The target is the Filamentation induced by cAMP protein Fic-like C-terminal domain-containing protein from Bacillota.

Target sequence: MGEDENNKGAINESVQKLLNVMGNESLPLIEIMRRLNLSHKPTFRKNYLLPALNLQLIEMTIPDKPNSRNQKYRKRT

Starting nanobody, numbered sequentially along the chain: EVQLVESGGGLVQPGGSLRLSCAASGFSLKYYILSWVRQAPGKGLEWVSYIFLNDSYINYADSVKGRFTISRDNSKNTLYLQMNSLRAEDTASYYCARSEIGEEEFDVWGQGTLVTVSS

A model of the two together, with the target as the first chain:
């Protein structure tokens, strides 16, 4: 239902859930998925991660090495 | 079938320029990380540059920064590498490669195109 999140603009429900579970933390991909109770990376990437990155709502912590095993993501301020 | 095909390699003098192309088929470039990676004769792979989410994320290895420019043309589904001020150490086979955000490895590679920088 996410009423309060729906008043923050045209953000789809999946992206809003991603933002909510991240809070103000920098998190690796696996931890974000764990908090969303998702186990399928392609579904997470397509419906959550890519839309959030494309909308500039989150950012990589190591942008010069996007495939780094140490990569984390955080909300943009 | 998903494929990447490089072209544009050749012999060029030091200080010269060359433009590499990488034609993608079977997928749209739009949501993948597209990279150039090179391998000098007898050496390991060296990452050169990547582009992701159109032009939102672009980066270069320090060894090529200021001399090489990565770009793409969505209407042709093609990735480019403009190489200027070429040096002998740029001699290598150049590969384009695809990866997905959140993965550690490239999942599609081209066959490579040879660039030789020599007098």
């Amino acid at each position: 239902m996410g009423e309060d999140e729906n008043n923050k603009g045209a953000i789809n429900e999946s992206v809003q859930k991603l933002l909510n579970v991240m809070g103000n933390e920098s998190l690796p991909l696996i931890e974000i998925m764990r908090r969303l109770n998702l186990s399928h990376k392609p579904t997470f990437r397509k419906n959550y991660l890519l839309p959030a990155l494309n909308l500039q709502l989150i950012e990589m912590t190591i942008p010069d090495k996007p495939n780094s095993r140490n990569q984390k993501y955080r909300k943009r301020t | 079938e998903v494929q990447l095909v490089e072209s544009g390699g050749g012999l060029v003098q030091p200080g010269g320029s060359l433009r590499l192309s990488c034609a993608a088929s079977g997928f749209s470039l739009k949501y993948y990380i597209l990279s150039w990676v090179r391998q000098a004769p007898g050496k390991g792979l060296e990452w050169v540059s990547y582009i992701f989410l159109n032009d939102s994320y672009i980066n270069y290895a320090d060894s090529v920064k200021g001399r090489f420019t990565i770009s793409r043309d969505n209407s042709k589904n093609t990735l480019y590498l403009q190489m200027n001020s070429l040096r002998a150490e740029d001699t290598a086979s150049y590969y384009c490669a695809r990866s997905e955000i959140g993965e550690e490895e490239f999942d599609v590679w081209g066959q490579g195109t040879l660039v030789t920088v020599s007098s």

All structures and effects on binding here are computed rather than measured, reflecting how a structure prediction model rates each interface.

The first design, L53I + S99D, is predicted to bind much more weakly than the starting nanobody. In CDR2, the binder's Leu53 lies against the target's Leu53 and Asn54, and isoleucine trades Asn54 for target Leu50. In CDR3, Asp99 keeps serine's hydrogen bond to target Asn67. The whole binder shifts, however, and its Glu100 loses a backbone hydrogen bond to Asn67. Either mutation could be responsible.

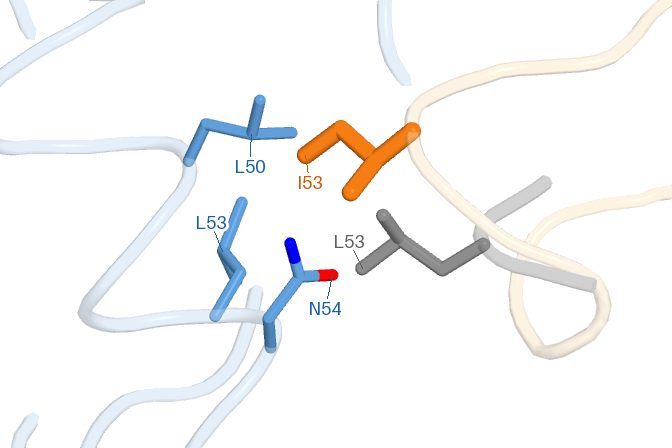
L53I near target Leu50, Leu53 and Asn54, with the old side chain gray, the new one orange and target residues blue. In every panel, a dashed line is a polar contact in that particular model; the text follows the consensus of the predictions, so the two can differ.

I101V scores below the parent sequence, which is still the starting nanobody. Ile101 in CDR3 rests against target Arg45, Leu49 and Leu50. Valine keeps the leucines and a backbone hydrogen bond to Arg45 and picks up target Tyr73, but no longer nestles against Arg45. The backbone bond from binder Glu100 to target Asn67 also goes, which may contribute.

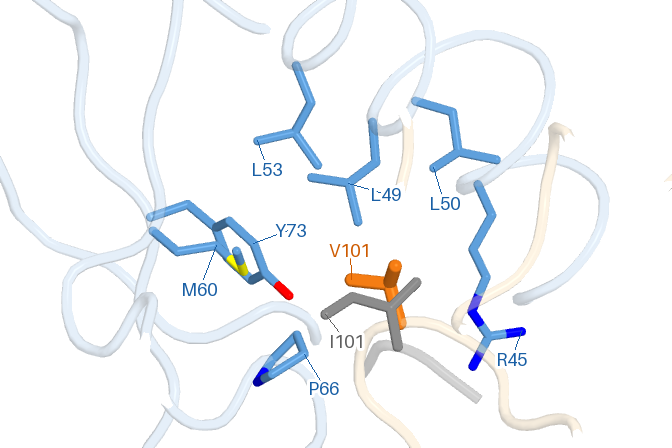
I101V with target Arg45, Leu49, Leu50 and Tyr73.

I33V brings a large predicted loss. Both side chains reach from CDR1 to target Pro66, and the only contact lost is again the backbone bond between binder Glu100 and target Asn67. Isoleucine's extra carbon may help seat this target loop, though the contacts hardly explain so large an effect.

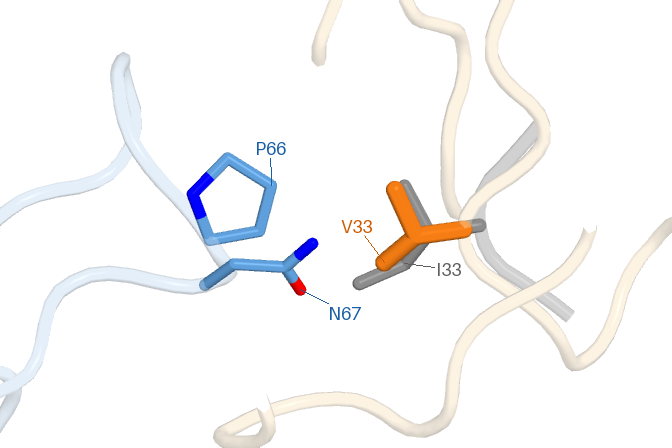
I33V beside target Pro66 and Asn67.

G102K is expected to hurt binding badly. Gly102 in CDR3 only grazes target Leu29, Lys41 and Tyr73, yet with lysine there the binder can no longer be placed reliably. There may be no room for a side chain, or a positive charge may be unwelcome near Lys41.

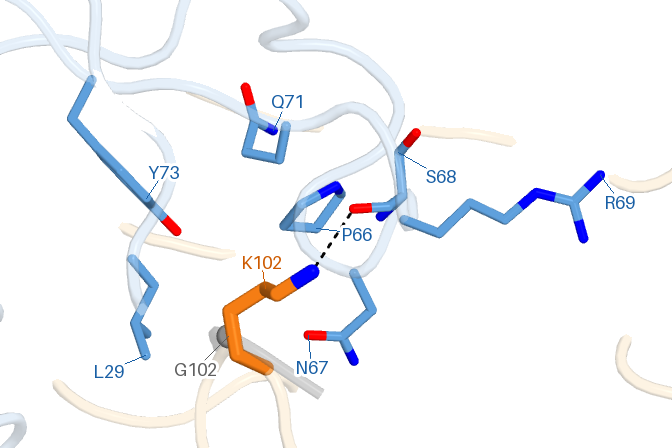
G102K among target Leu29, Pro66, Asn67 and Tyr73.

Y31F + I101M is predicted to bind more weakly. In CDR1, phenylalanine loses tyrosine's faint contact with target Leu50. Met101 keeps the backbone bond to target Arg45 and stays against Leu49, but its side chain leaves Arg45 and Leu50 for the target's Leu53, Met60 and Tyr73. Binder Phe52 meanwhile loses target Leu53, so methionine may be crowding it, although the two mutations cannot be separated.

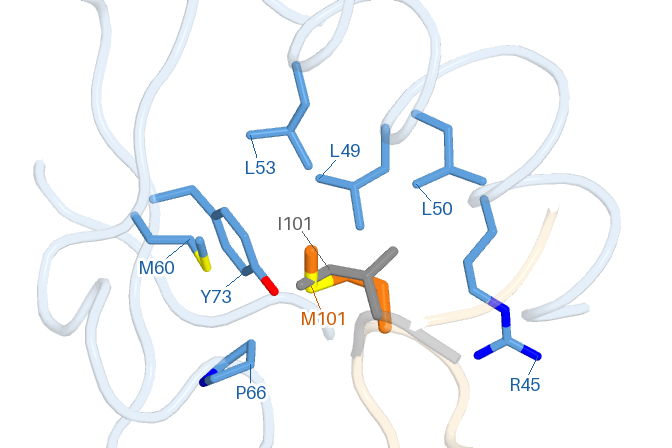
I101M with target Arg45, Leu49, Leu53, Met60 and Tyr73.

E103Q scores below the parent sequence. Glu103 in CDR3 forms salt bridges with target Lys41 and Arg45. Glutamine has nearly the same shape and retains the backbone hydrogen bond to target Asn67, but both bridges disappear, which points to the negative charge as the useful feature.

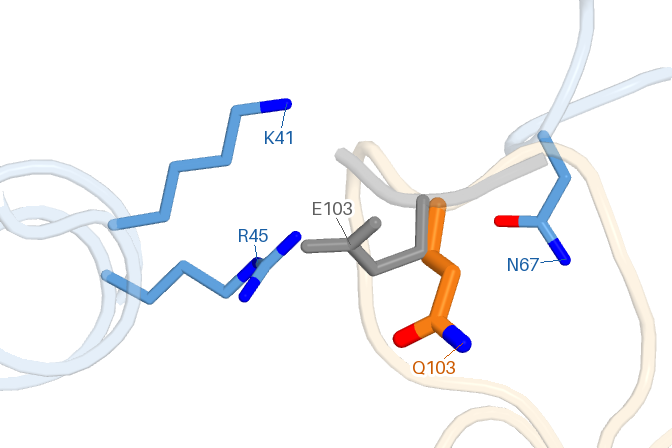
E103Q beside target Lys41, Arg45 and Asn67.

With F52D + E104D, the predicted loss is large. Phe52 in CDR2 normally covers target Leu50 and Leu53, while Glu104 in CDR3 lies along target Arg69. The mutant has no dependable docked position. Putting a carboxylate against leucines seems the likelier cause, since burying a charge is costly, but neither mutation is tested alone.

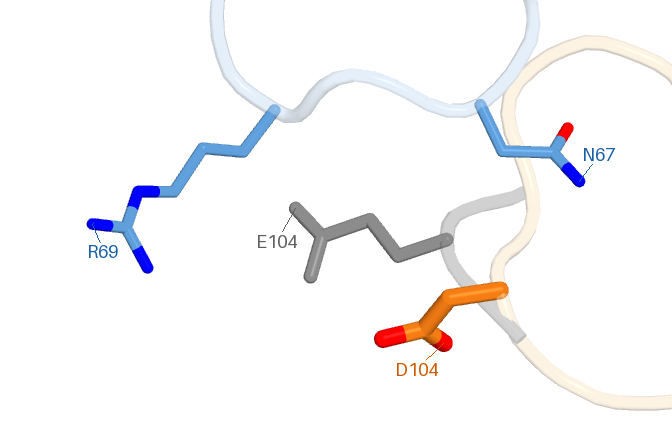
E104D near target Asn67 and Arg69.

D55A scores about level with the parent sequence and is not kept. Neither aspartate nor alanine at this CDR2 position makes lasting contact with the target, so the charge appears to matter little.

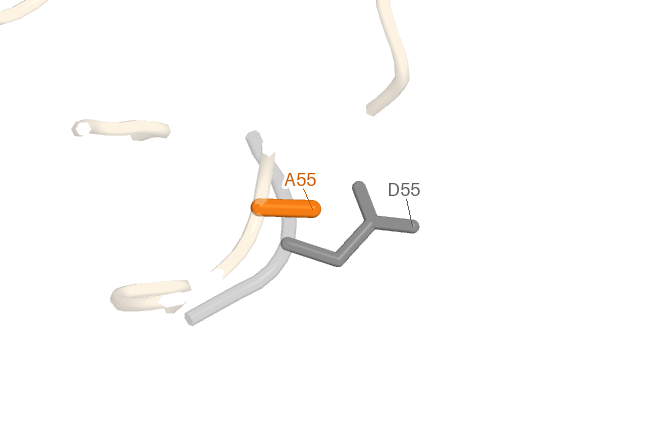
D55A, with no target residue close enough to draw.

D55G + I101V leaves predicted binding essentially unchanged, and the parent sequence stands. Gly55 stays clear of the target. Val101 now touches target Arg45 as well as Leu49, Leu50 and Tyr73, although binder Glu100 again loses its backbone bond to Asn67. Since valine alone scores lower, glycine may compensate indirectly, perhaps through the conformation of CDR2.

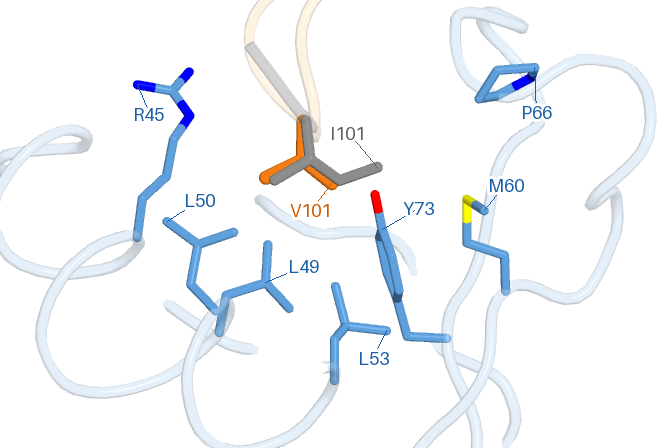
I101V among target Arg45, Leu49, Leu50 and Tyr73.

E100W is predicted to bind far more weakly. Glu100 in CDR3 makes a salt bridge with target Arg45, whereas tryptophan can only lean against it. The hydrogen bonds to target Asn67 from binder positions 99, 100 and 103 all vanish. New contacts, including a backbone bond from binder Gly102 to target Pro66, apparently cannot replace that polar network.

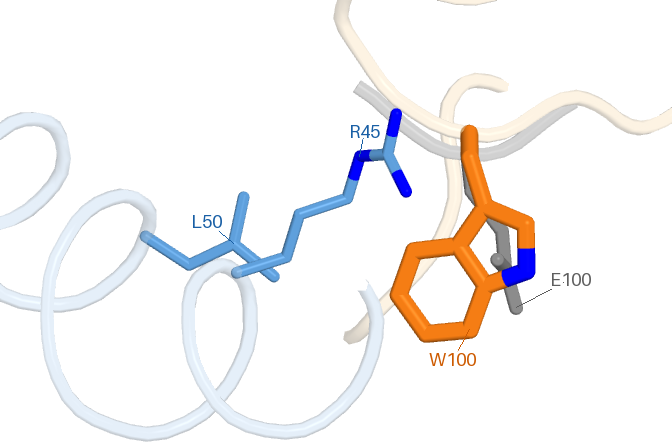
E100W beside target Arg45 and Leu50.

L53V + S56N is expected to hurt. In CDR2, Ser56 only brushes target Gln56, and asparagine adds a hydrogen bond to the backbone of target Asn54. The shorter Val53, though, falls away from the target's Leu53 and Asn54. That lost packing plausibly outweighs the new bond.

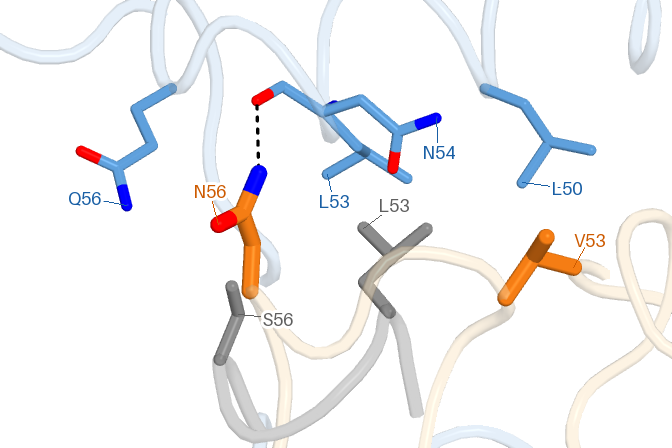
L53V + S56N with target Leu50, Leu53, Asn54 and Gln56.

L53V + N59K gives a predicted loss. Here Val53 reaches target Asn54 but still misses target Leu53. Lys59 in CDR2 sits against target Asp64 as asparagine does, without forming a salt bridge. The valine shared with the previous design is the natural suspect, though lysine may contribute.

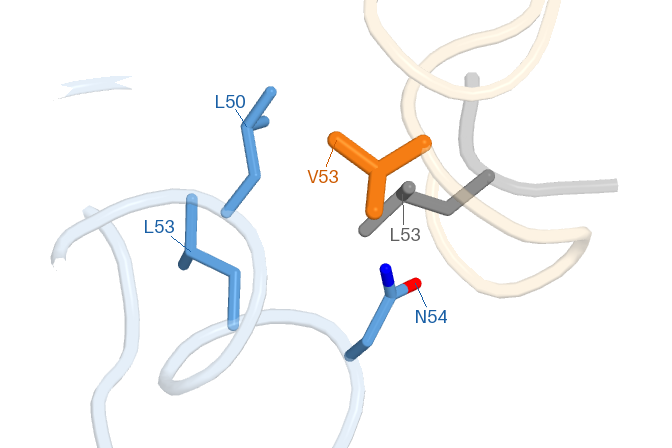
L53V near target Leu50, Leu53 and Asn54.

S56L + I101V is predicted to bind more tightly and becomes the parent sequence. Leu56 settles against target Asn54 and Gln56, where serine makes almost no contact, and Val101 reproduces isoleucine's contacts with target Arg45, Leu49 and Leu50. Because I101V alone scores lower, the gain probably comes from leucine covering more target surface. Both mutations carry forward.

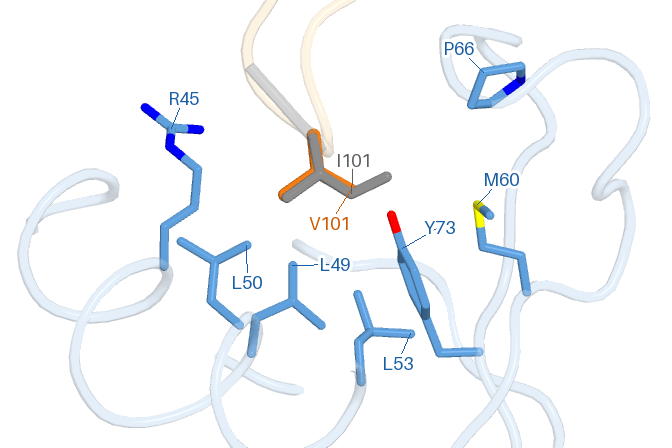
I101V with target Arg45, Leu49 and Leu50.

K30L + E103T scores below this new parent sequence. In CDR1, leucine gives up only Lys30's marginal contact with target Asn54. Thr103 holds the backbone bond to target Asn67 but forfeits the salt bridges to Lys41 and Arg45. That echoes E103Q and makes the missing charge the likelier explanation.

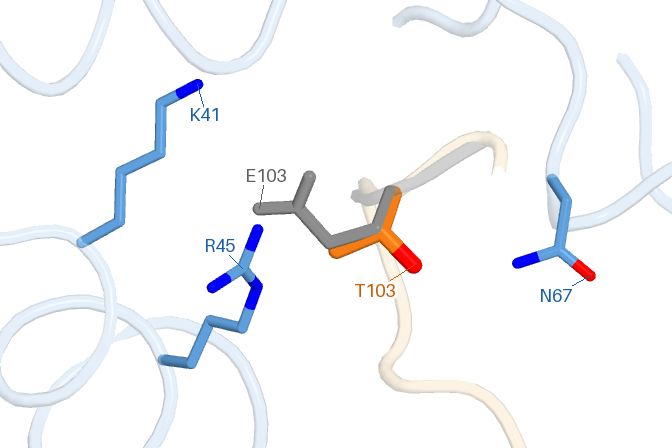
E103T beside target Lys41, Arg45 and Asn67.

K30R + L53V is expected to weaken binding. Arg30 finds no stable partner, and Val53 moves from the target's Leu53 and Asn54 to its Leu50. Contacts shuffle across CDR2: binder Phe52 swaps target Leu50 for Met60, and binder Leu56 loses target Asn54. Every design replacing the binder's Leu53 has scored lower, although always with a second mutation present.

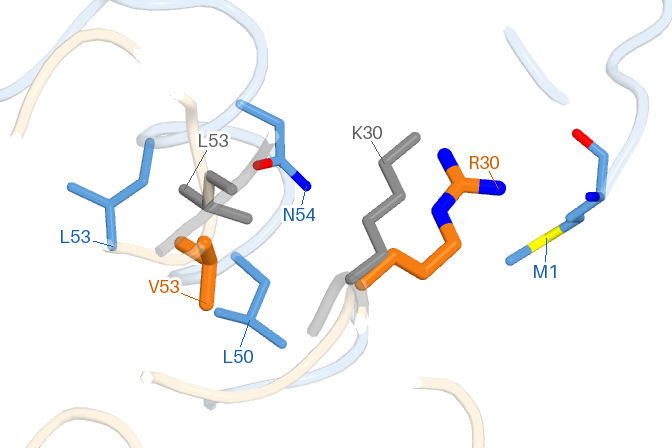
K30R + L53V with target Leu50, Leu53 and Asn54.

E104K makes no appreciable predicted difference and is not adopted. Lysine lies along target Arg69 just as glutamate does. Tolerance of a charge reversal suggests that this contact depends little on electrostatics, unlike those of the binder's neighboring Glu103.

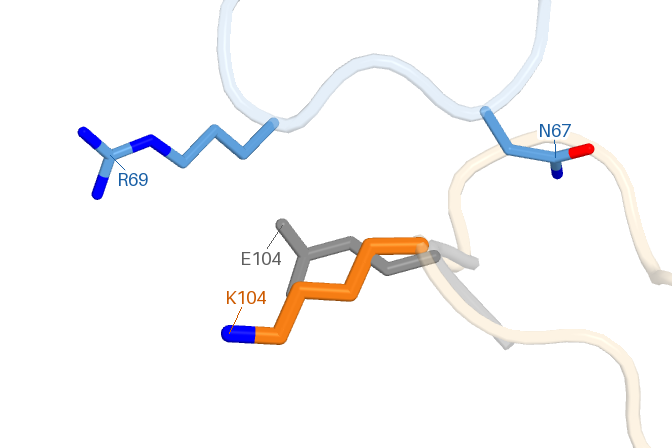
E104K near target Asn67 and Arg69.

Y31W brings a predicted gain and joins the parent sequence. By this stage Tyr31 rests on target Leu50, and tryptophan keeps that contact while extending to target Asn54. The broader ring probably helps by spanning a full turn of the target helix.

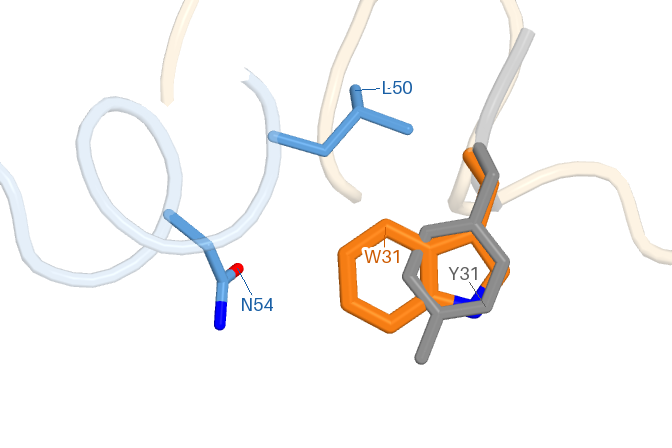
Y31W beside target Leu50 and Asn54.

N59V scores above the parent sequence and is carried forward. Valine touches target Asp64 as asparagine does, so the differences lie elsewhere: binder Tyr57 gains target Pro63, and binder Glu100 makes its backbone bond to target Asn67. A compact, branched side chain may steady the binder's surface here. The Pro63 contact is no guarantee, since it also appears with L53V + N59K.

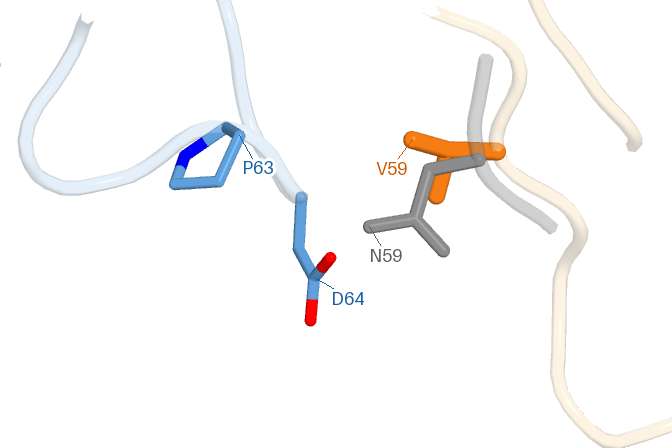
N59V with target Pro63 and Asp64.

Y50K is predicted to bind much more weakly. Tyr50 in CDR2 hydrogen-bonds to the backbone of target Pro63 and lies against Pro66. Lysine keeps Pro66 but bonds to target Asn67 instead. Farther off, binder Trp31 loses target Asn54, and the side chain of binder Val101 leaves target Arg45 and Leu49. The rigid ring and its hydroxyl therefore seem to help align the wider interface.

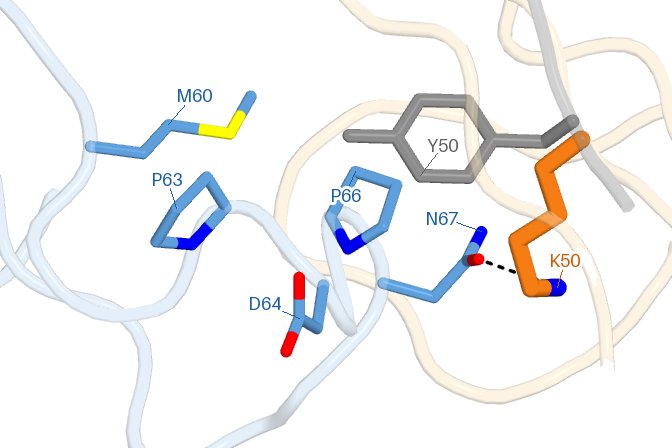
Y50K among target Pro63, Pro66 and Asn67.

The best design overall is Y31W + S56L + N59V + I101V, which scores far above the starting nanobody and has a confidently predicted interface.

Final sequence: EVQLVESGGGLVQPGGSLRLSCAASGFSLKWYILSWVRQAPGKGLEWVSYIFLNDLYIVYADSVKGRFTISRDNSKNTLYLQMNSLRAEDTASYYCARSEVGEEEFDVWGQGTLVTVSS

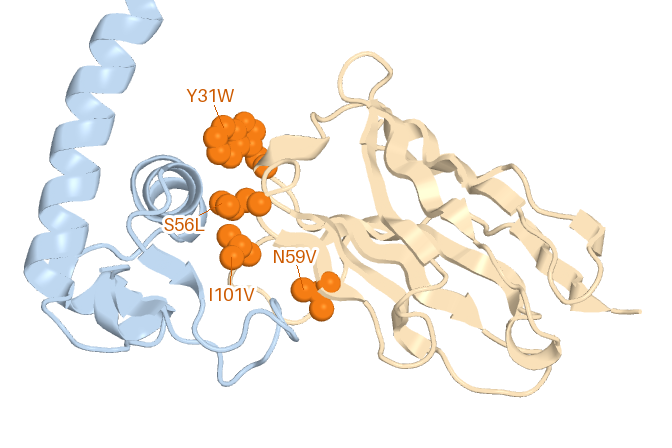
The final complex, with the target pale blue, the binder pale orange and side chains that differ from the start as orange spheres.

The predictions favor a binder that covers the target's helical patch of Leu49, Leu50, Leu53 and Asn54, out to Gln56, with hydrophobic side chains. On the binder, that means tryptophan at 31, phenylalanine at 52, leucine at 53 and 56, and a branched aliphatic residue at 101, where valine is acceptable in some combinations but no improvement alone. Along the target's stretch from Met60 to Pro66, they favor binder Ile33, Tyr50, Tyr57 and Val59. In CDR3, they favor glutamates at 100 and 103 facing the target's Arg45 and Lys41, with binder Ser99 and the loop backbone hydrogen-bonding to target Asn67.

Binder positions 55 and 104 look tolerant. The changes the predictions discourage are removing the charge at 100 or 103, putting lysine at 50 or 102, and trimming Ile33. On the evidence of paired mutations only, they also argue against an acid at 52 and against valine or isoleucine at 53.